# Antibody Fv variants against a bacterial PBP family phospholipid-binding protein

Target, a bacterial PBP family phospholipid-binding protein: MKYPLLLATLLALPLSAQAERFVLESNALSNGKTLSQAQVFNGFGCHGDNQSPQLSWHGAPANTRSFAVTVYDPDAPTGSGWWHWTVFDLPADTQALAAGAGNPGGALPTGAHQGRTDFGTQGFGGACPPVGDKPHRYQFTVWALDVDKLGVDENASGAMVGFFLRAHALASTSITARYGR

Starting Fv, with heavy (HC) and light (LC) chains each numbered sequentially: VH: EVQLVESGGGLVQPGGSLRLSCAASGFTFSDFAMNWVRQAPGKGLEWVGEIKGKLYSYTTHYAESVKGRFTISRDDSKNSLYLQMNSLKTEDTAVYYCARAFVGPGEDEDDDDRKDPWGQGTTVTVSS VL: DIVMTQTPLSLSVTPGQPASISCKSSQSLLDKDGFQDLNWVLQKPGQSPQRLIYEVSNRLSGVPDRFSGSGSGTDFTLKISRVEAEDVGVYYCMQDYTLITFGQGTKLEIK

Backbone model:
Amino acid sequence: MKYPLLLATLLALPLSAQAERFVLESNALSNGKTLSQAQVFNGFGCHGDNQSPQLSWHGAPANTRSFAVTVYDPDAPTGSGWWHWTVFDLPADTQALAAGAGNPGGALPTGAHQGRTDFGTQGFGGACPPVGDKPHRYQFTVWALDVDKLGVDENASGAMVGFFLRAHALASTSITARYGR
Amino acid sequence: EVQLVESGGGLVQPGGSLRLSCAASGFTFSDFAMNWVRQAPGKGLEWVGEIKGKLYSYTTHYAESVKGRFTISRDDSKNSLYLQMNSLKTEDTAVYYCARAFVGPGEDEDDDDRKDPWGQGTTVTVSS
Amino acid sequence: DIVMTQTPLSLSVTPGQPASISCKSSQSLLDKDGFQDLNWVLQKPGQSPQRLIYEVSNRLSGVPDRFSGSGSGTDFTLKISRVEAEDVGVYYCMQDYTLITFGQGTKLEIK
């Protein structure tokens, strides 16, 4: 087949590298940077705005059936970190969440669910590390999944959601920010 | 205001022992890891060790040069940090500082949170 | 222990001229999340040390903008764009990625 080989040769760099890298972006977050007060909790001695950040992503695997978003602090001295946000059952055509999507009255896609955070609520809970700690990491992760529904409900703990995410992940990508007080 | 005041320095013979204290005020002492840092005459700074706060079970870590000879402890009820120095060597001669562990400021709340409090130091001389 | 190596160990600068101090770590300070726990500390004559810069390039409050930090991995630099008389002292790089270690110090003097 002469013409398919010639076409592949003419587009070798784009065709041989056509799979986009799975990338998470935000107008509120930068990898390796400090969180602003917008994403700091309001409670437990913190006085932030507790707003979930704007997130967008592209380059997910073509066979993605749903997405999930998590926010996780591995540095919290609990033995199991601190789960600040879990969102799952995001439809396969979802490519962004608006600022405040994880707040009361926020705009999540129809069919999406939020699990229970370690604050005890189902919405976004911002950063509030203990006073005097070295700044904690806050891992904002989007997960591309091979199932339409994750199989957990809104009472699922972050660890429970995380277990099912890892069982069904095709890919994931993260922005990690720090915050200390 | 945050204050750290070291005491207990003095002259001691090689092989001797000495106990330094650091009195802390102006912050919730039990929340913070604390450090000892020393500076030999005419030399640079050398980290001696740390003790974590209450949330981290007061775990300690030491520089290799002092491990096995020095012990860091704290008494949160007295806002006090201690350095027990045993088997002292002439190379332990230095000014000893206590310092509070560093925290990064949030973008909008920066003046007092950005200062790294150090004490003024106490001098230890190990000499025959 | 992570060894921090500074160059030069002594620097004599005419007022108004730039200065540059290099710091090299024995291991990469870049963690999995893109953070690098590299700091710059100044000890002015007769004073306790004070931090100038944290996380490579972030100035603490009250630190003049003529101070800048840069670098990545194992190689880091502190620059002073225009040295002033008040800048004299000993400059240390310091890592707090794994425990704490200081460089040897760079003594800055005015010509």
């Amino acid at each position: 087949m002469k013409y398919p080989l010639l076409l592949a040769t003419l587009l070798a760099l784009p065709l041989s590298a056509q799979a986009e890298r799975f990338v998470l972006e935000s107008n509120a977050l930068s990898n390796g940077k400090t969180l602003s007060q917008a994403q700091v909790f309001n409670g437990f001695g913190c006085h932030g705005d507790n707003q979930s950040p704007q997130l967008s992503w592209h380059g997910a695997p073509a066979n993605t059936r749903s997405f999930a978003v998590t926010v996780y602090d591995p540095d919290a001295p609990t033995g199991s970190g601190w789960w600040h946000w879990t969102v799952f059952d995001l439809p396969a055509d979802t490519q962004a969440l608006a600022a405040g999507a994880g707040n009361p009255g926020g705009a999540l896609p129809t069919g999406a669910h939020q699990g229970r955070t370690d604050f005890g609520t189902q919405g976004f809970g911002g950063a509030c590390p203990p006073v005097g700690d070295k700044p904690h990491r806050y891992q904002f992760t989007v997960w591309a999944l091979d199932v339409d529904k994750l199989g957990v409900d809104e009472n699922a703990s972050g660890a429970m959601v995380g277990f099912f995410l890892r069982a069904h992940a095709l890919a994931s990508t993260s922005i990690t920010a720090r915050y200390g007080r | 205001e945050v204050q750290l005041v070291e005491s207990g320095g003095g002259l001691v013979q090689p092989g001797g022992s000495l106990r330094l204290s650091c009195a802390a005020s102006g912050f919730t002492f039990s929340d913070f890891a604390m450090n000892w840092v020393r500076q030999a005459p005419g030399k640079g700074l050398e980290w001696v060790g740390e003790i974590k706060g209450k949330l981290y079970s007061y775990t300690t870590h030491y520089a290799e040069s002092v491990k096995g000879r020095f012990t860091i402890s704290r008494d949160d009820s007295k806002n006090s940090l201690y350095l027990q120095m045993n088997s002292l060597k002439t190379e332990d001669t230095a000014v000893y500082y206590c310092a509070r562990a560093f925290v990064g400021p949030g973008e909008d709340e920066d003046d007092d949170d950005r200062k790294d409090p150090w004490g003024q130091g106490t001098t230890v001389t190990v000499s025959s | 222990d992570i060894v921090m190596t500074q160059t030069p160990l002594s620097l004599s600068v005419t007022p108004g001229q730039p200065a540059s101090i290099s710091c090299k770590s024995s291991q990469s300070l870049l963690d999995k999340d893109g953070f690098q726990d590299l700091n710059w500390v100044l000890q002015k004559p007769g004073q306790s040390p004070q931090r100038l810069i944290y996380e490579v390039s972030n100035r603490l409050s009250g630190v003049p903008d003529r101070f800048s930090g840069s670098g990545s991995g194992t190689d880091f630099t502190l620059k002073i764009s225009r040295v002033e008389a008040e800048d004299v002292g000993v400059y240390y790089c310091m890592q707090d990625y794994t425990l704490i270690t200081f460089g040897q110090g760079t003594k800055l003097e005015i010509k």

All structures and binding changes described here were computed, not measured.

## Round 1: HC G53K

The predicted interaction with the target benefited from HC G53K. In CDR-H2, HC Gly53 had made no stable contact, whereas lysine formed a salt bridge with target Asp133 and a hydrogen bond to the backbone of target Val131. Reaching this loop with a long, positive side chain probably outweighed the loss of HC Phe32 packing against target Val131. The variant became the baseline.

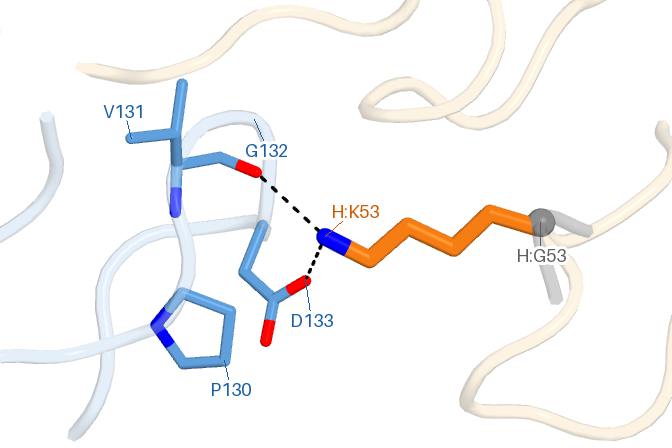
HC G53K, with the old residue in gray, the new one in orange and target Pro130 through Asp133 in blue. Here and below, any dashes link polar atoms that lie close in one sampled model; the description keeps to bonds found in a majority of the models.

## Round 2: HC L55S/D111S and LC K32E

Carrying HC L55S/D111S and LC K32E, the Fv was predicted to bind more weakly than the baseline. HC Leu55 in CDR-H2 had rested against target Pro77 and Pro130, but serine only grazed Pro77. LC Glu32 replaced a like-charge pairing with a salt bridge to target Arg137, and HC position 111 had no stable contact either way. The lost packing may have outweighed the better charge match. The baseline stood.

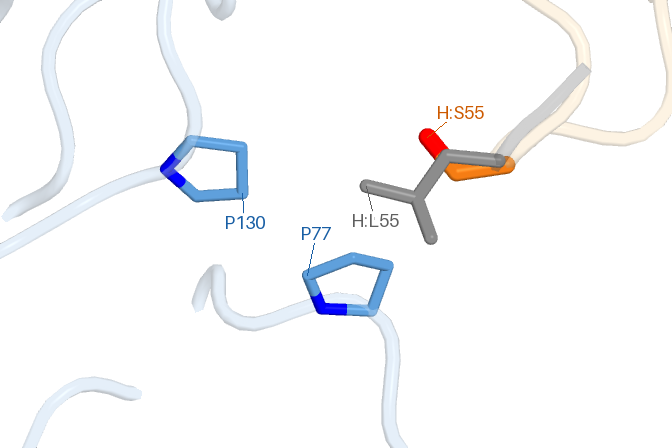
HC L55S beside target Pro77 and Pro130.

## Round 3: HC E107K

HC E107K left predicted binding roughly flat against the baseline. HC Glu107 in CDR-H3 had lain against target Leu35 and Ser36, while lysine found no lasting partner, suggesting that those contacts contributed little. The substitution was not kept.

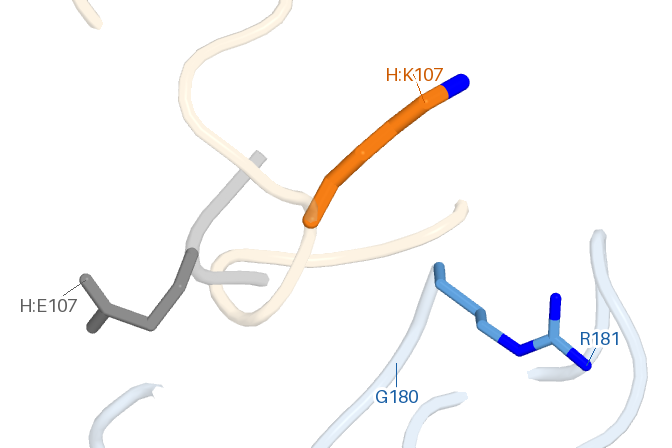
HC E107K near target Gly180 and Arg181, with the old binder overlaid on the new pose.

## Round 4: LC F35E

Under LC F35E, the modelled interaction was disfavoured relative to the baseline. The ring of LC Phe35 in CDR-L1 had covered target Gly32 and the strand residues Thr176, Ala177 and Arg178. Glutamate retained only target Gly32 and Arg178, without forming a salt bridge. This patch seemed to need a broad nonpolar surface more than another negative charge, and phenylalanine stayed.

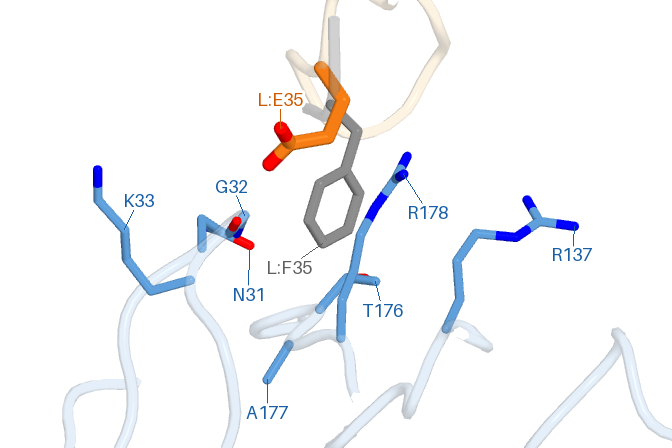
LC F35E with target Gly32, Thr176, Ala177 and Arg178.

## Round 5: HC D31I/D108Y and LC K32A

The computed interaction suffered heavily with HC D31I/D108Y and LC K32A, and the baseline was retained. HC Ile31 in CDR-H1 met target Val131, as aspartate had. HC position 108 in CDR-H3 exchanged glancing contacts with target Gln37 and Tyr179 for one with His47, and LC Ala32 removed the positive charge near target Arg137.

Elsewhere, HC Glu107 gained contacts with target His47 and Tyr179, and LC Asp31 gained a salt bridge to target Arg178. These changes did not explain so large a decline.

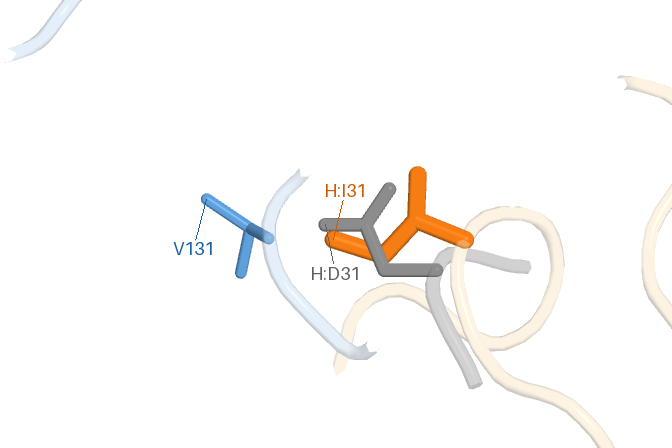
HC D31I beside target Val131.

## Round 6: HC P105G/D111S/D113T

With HC P105G/D111S/D113T in CDR-H3, the Fv formed a stronger predicted interaction than the baseline did. HC Pro105 had brushed target Thr34 and Gly180, and glycine extended that light contact to target Pro135, Arg178 and Tyr179. HC Ser111 gained a hydrogen bond to the target Gly180 backbone, while HC position 113 remained without a stable partner.

A more flexible, less acidic loop may have fitted the target's C-terminal end better, although no substitution could be credited alone. All three entered the baseline.

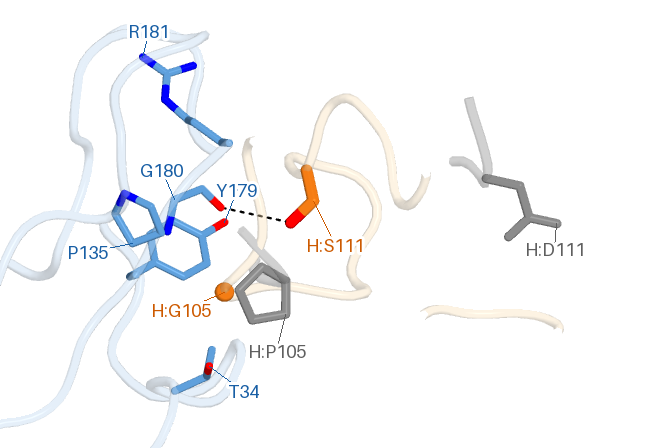
HC P105G/D111S with target Thr34, Pro135 and Tyr179 through Arg181.

## Round 7: HC Y56K

HC Y56K sent predicted binding far below the baseline. HC Tyr56 in CDR-H2 had packed against target Pro77 and Asp133 and hydrogen-bonded to the latter, but lysine held no contact. HC Leu55 also lost target Pro130, and LC Asp37 and Asp96 lost their bonds to target Lys134. The tyrosine, which was retained, apparently helped to seat both chains.

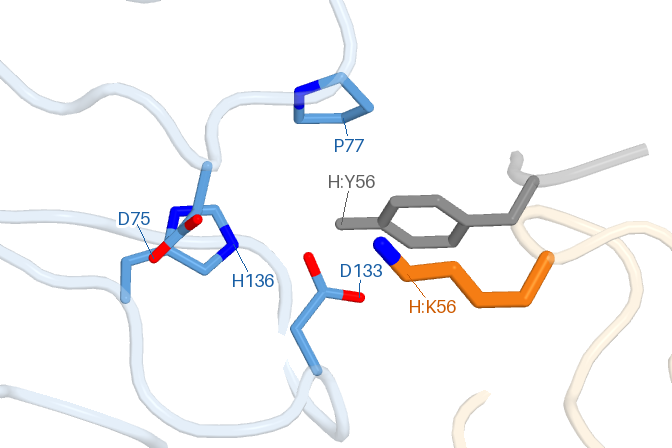
HC Y56K among target Asp75, Pro77, Asp133 and His136.

## Round 8: HC Y56F

Under HC Y56F, predicted binding was strongly disfavoured relative to the baseline. Phenylalanine preserved the packing against target Pro77 and Asp133 but lacked the hydroxyl that had bonded to Asp133. LC Asp96 again lost its backbone hydrogen bond to target Lys134, while HC Thr113 gained contact with target Arg181. Together with round 7, this suggested that neither a hydrogen-bond donor nor a ring sufficed alone. Tyrosine, which supplies both, stayed.

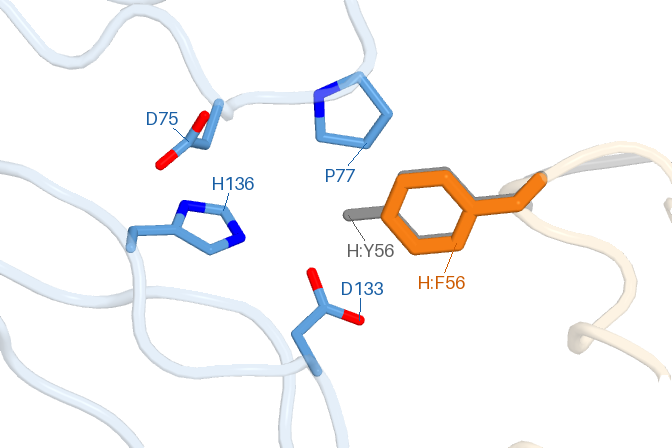
HC Y56F among target Asp75, Pro77, Asp133 and His136.

## Round 9: LC N58K

The modelled interaction improved with LC N58K. LC Asn58 in CDR-L2 had lacked a stable partner, whereas lysine hydrogen-bonded to target Thr34, probably because of its longer reach. HC Glu107 also picked up contact with target Ser36. The substitution joined the baseline.

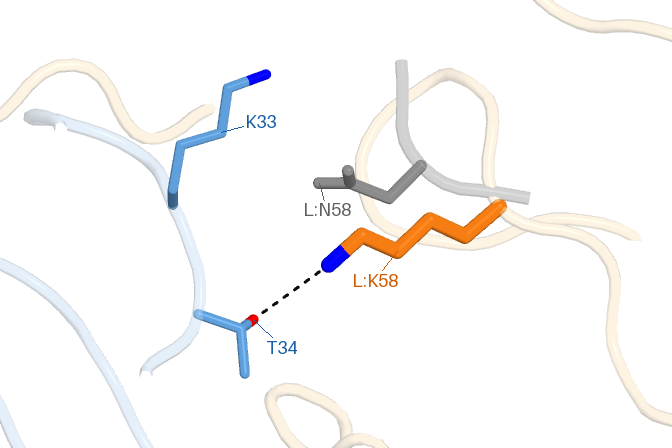
LC N58K beside target Lys33 and Thr34.

## Round 10: HC L55S/G106P/T113P

Carrying HC L55S/G106P/T113P, the Fv was predicted to bind far more weakly than the baseline. HC Ser55 again gave up most of leucine's packing. HC Pro106 sat more firmly against target Thr34 and Tyr179 than glycine had, but HC Pro113 lost target Arg181, and HC Glu107 lost target Ser36. The prolines may have constrained CDR-H3 unfavourably, though their effects were not isolated. Nothing was carried forward.

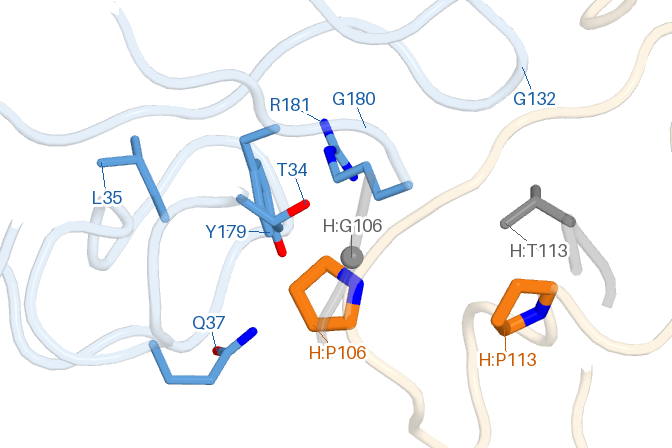
HC G106P/T113P with target Thr34, Tyr179, Gly180 and Arg181.

## Round 11: HC L55S

HC L55S alone brought predicted binding down from the baseline. Serine still contacted target Pro77 but no longer reached Pro130. Leucine stayed, its nonpolar bulk presumably better suited to spanning both proline rings. This substitution therefore probably contributed to the declines in rounds 2 and 10.

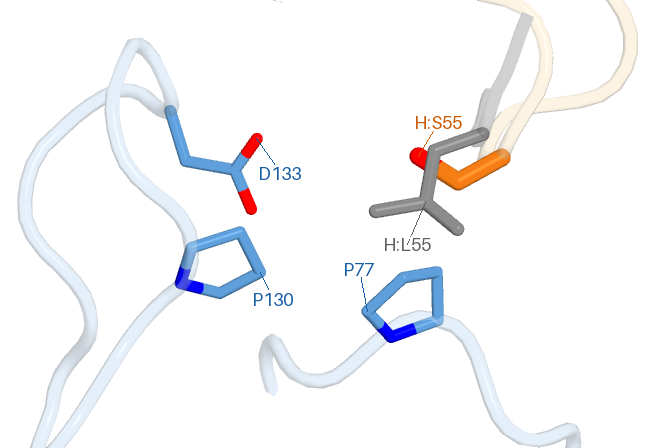
HC L55S with target Pro77, Pro130 and Asp133.

## Round 12: HC G105L/E107D and LC F35Y

Under HC G105L/E107D and LC F35Y, the computed interaction was heavily disfavoured, and the baseline stood. In that baseline, HC Gly105 shared a backbone-to-backbone hydrogen bond with target Gly180, which leucine replaced with packing. HC Asp107 lost target Ser36 and only skimmed Thr34. LC Tyr35 gained hydrogen bonds to the backbones of target Lys33 and Arg178 but stopped packing against Lys33 and Thr176. The new bonds apparently did not offset the losses, although the cost could not be assigned to one substitution.

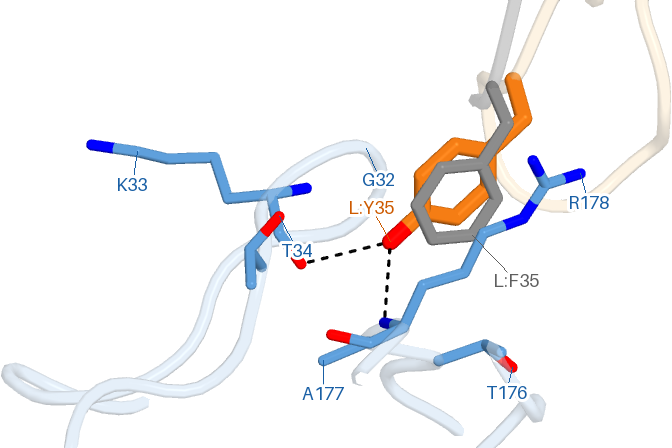
LC F35Y with target Gly32 through Thr34 and Thr176 through Arg178.

## Round 13: HC F32H/G105Y and LC K58L

The predicted interaction suffered with HC F32H/G105Y and LC K58L, leaving the baseline unchanged. HC His32 in CDR-H1 kept phenylalanine's contact with target Gly132. HC Tyr105 lay against target Pro135, Tyr179 and Gly180 without glycine's backbone bond, and LC Leu58 lost the hydrogen bond to target Thr34. HC Tyr56 also lost a hydrogen bond to target His136, and HC Glu107 left target Ser36. The lost polar contacts plausibly outweighed the added packing.

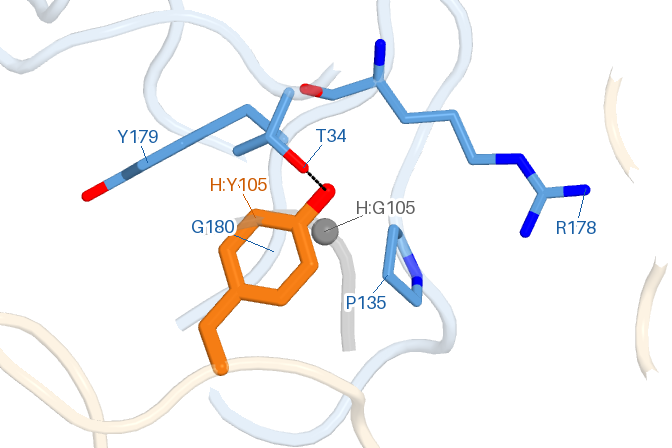
HC G105Y near target Pro135, Tyr179 and Gly180, with the old binder overlaid on the new pose.

## Round 14: HC D31L/T113Q and LC D37R

HC D31L/T113Q and LC D37R put predicted binding far below the baseline and were not kept. The variant could not be placed reliably on the target, so its contacts were unknown. Previously, HC Asp31 had touched target Val131, HC Thr113 had touched target Arg181, and LC Asp37 in CDR-L1 had formed salt bridges with target Lys134 and Arg178. Repulsion of the new arginine by those basic residues was a plausible cause, but it was not tested alone.

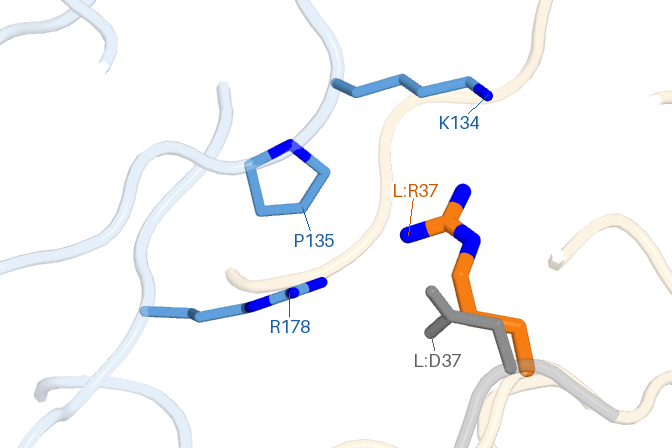
LC D37R with target Lys134, Pro135 and Arg178.

## HC G53K/P105G/D111S/D113T and LC N58K

The best design overall combined the substitutions from rounds 1, 6 and 9. It had a confidently modelled interface and was predicted to bind far better than the starting Fv.

Final sequence: VH: EVQLVESGGGLVQPGGSLRLSCAASGFTFSDFAMNWVRQAPGKGLEWVGEIKKKLYSYTTHYAESVKGRFTISRDDSKNSLYLQMNSLKTEDTAVYYCARAFVGGGEDEDSDTRKDPWGQGTTVTVSS VL: DIVMTQTPLSLSVTPGQPASISCKSSQSLLDKDGFQDLNWVLQKPGQSPQRLIYEVSKRLSGVPDRFSGSGSGTDFTLKISRVEAEDVGVYYCMQDYTLITFGQGTKLEIK

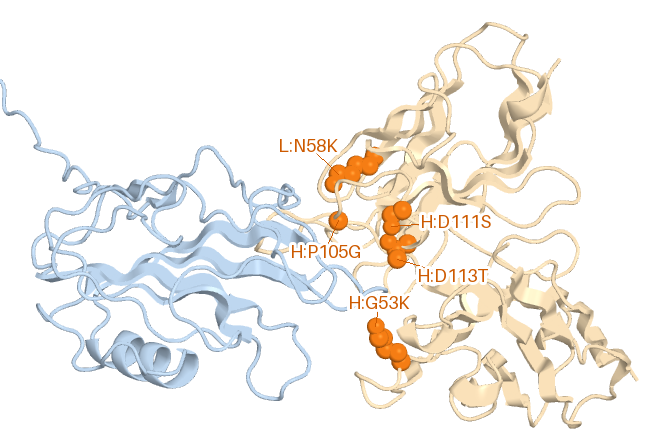
The whole final complex, with the target in pale blue, the Fv in pale orange and the side chains that differ from the start as orange spheres.

## What the target wants from a binder

Around target Pro77 and the Pro130 to Asp133 loop, the predictions favoured a long positive side chain at HC 53, nonpolar bulk at HC 55, and tyrosine's ring and hydroxyl at HC 56. Near target Gly180, they favoured a CDR-H3 with glycine at HC 105, accompanied by HC Ser111 and Thr113, though these were supported only as a set. HC 107 tolerated charge reversal.

On the light chain, the preferred models placed LC Phe35 over the target's Thr176 to Arg178 strand and a long hydrogen-bond donor, LC Lys58, at target Thr34. Acidic LC Asp37 paired with target Lys134 and Arg178, and LC Glu55 also paired with that arginine.

The predictions argued against serine at HC 55, lysine or phenylalanine at HC 56, and glutamate at LC 35. Less directly, the combined substitutions argued against bulk at HC 105, added prolines in CDR-H3 and a positive charge at LC 37.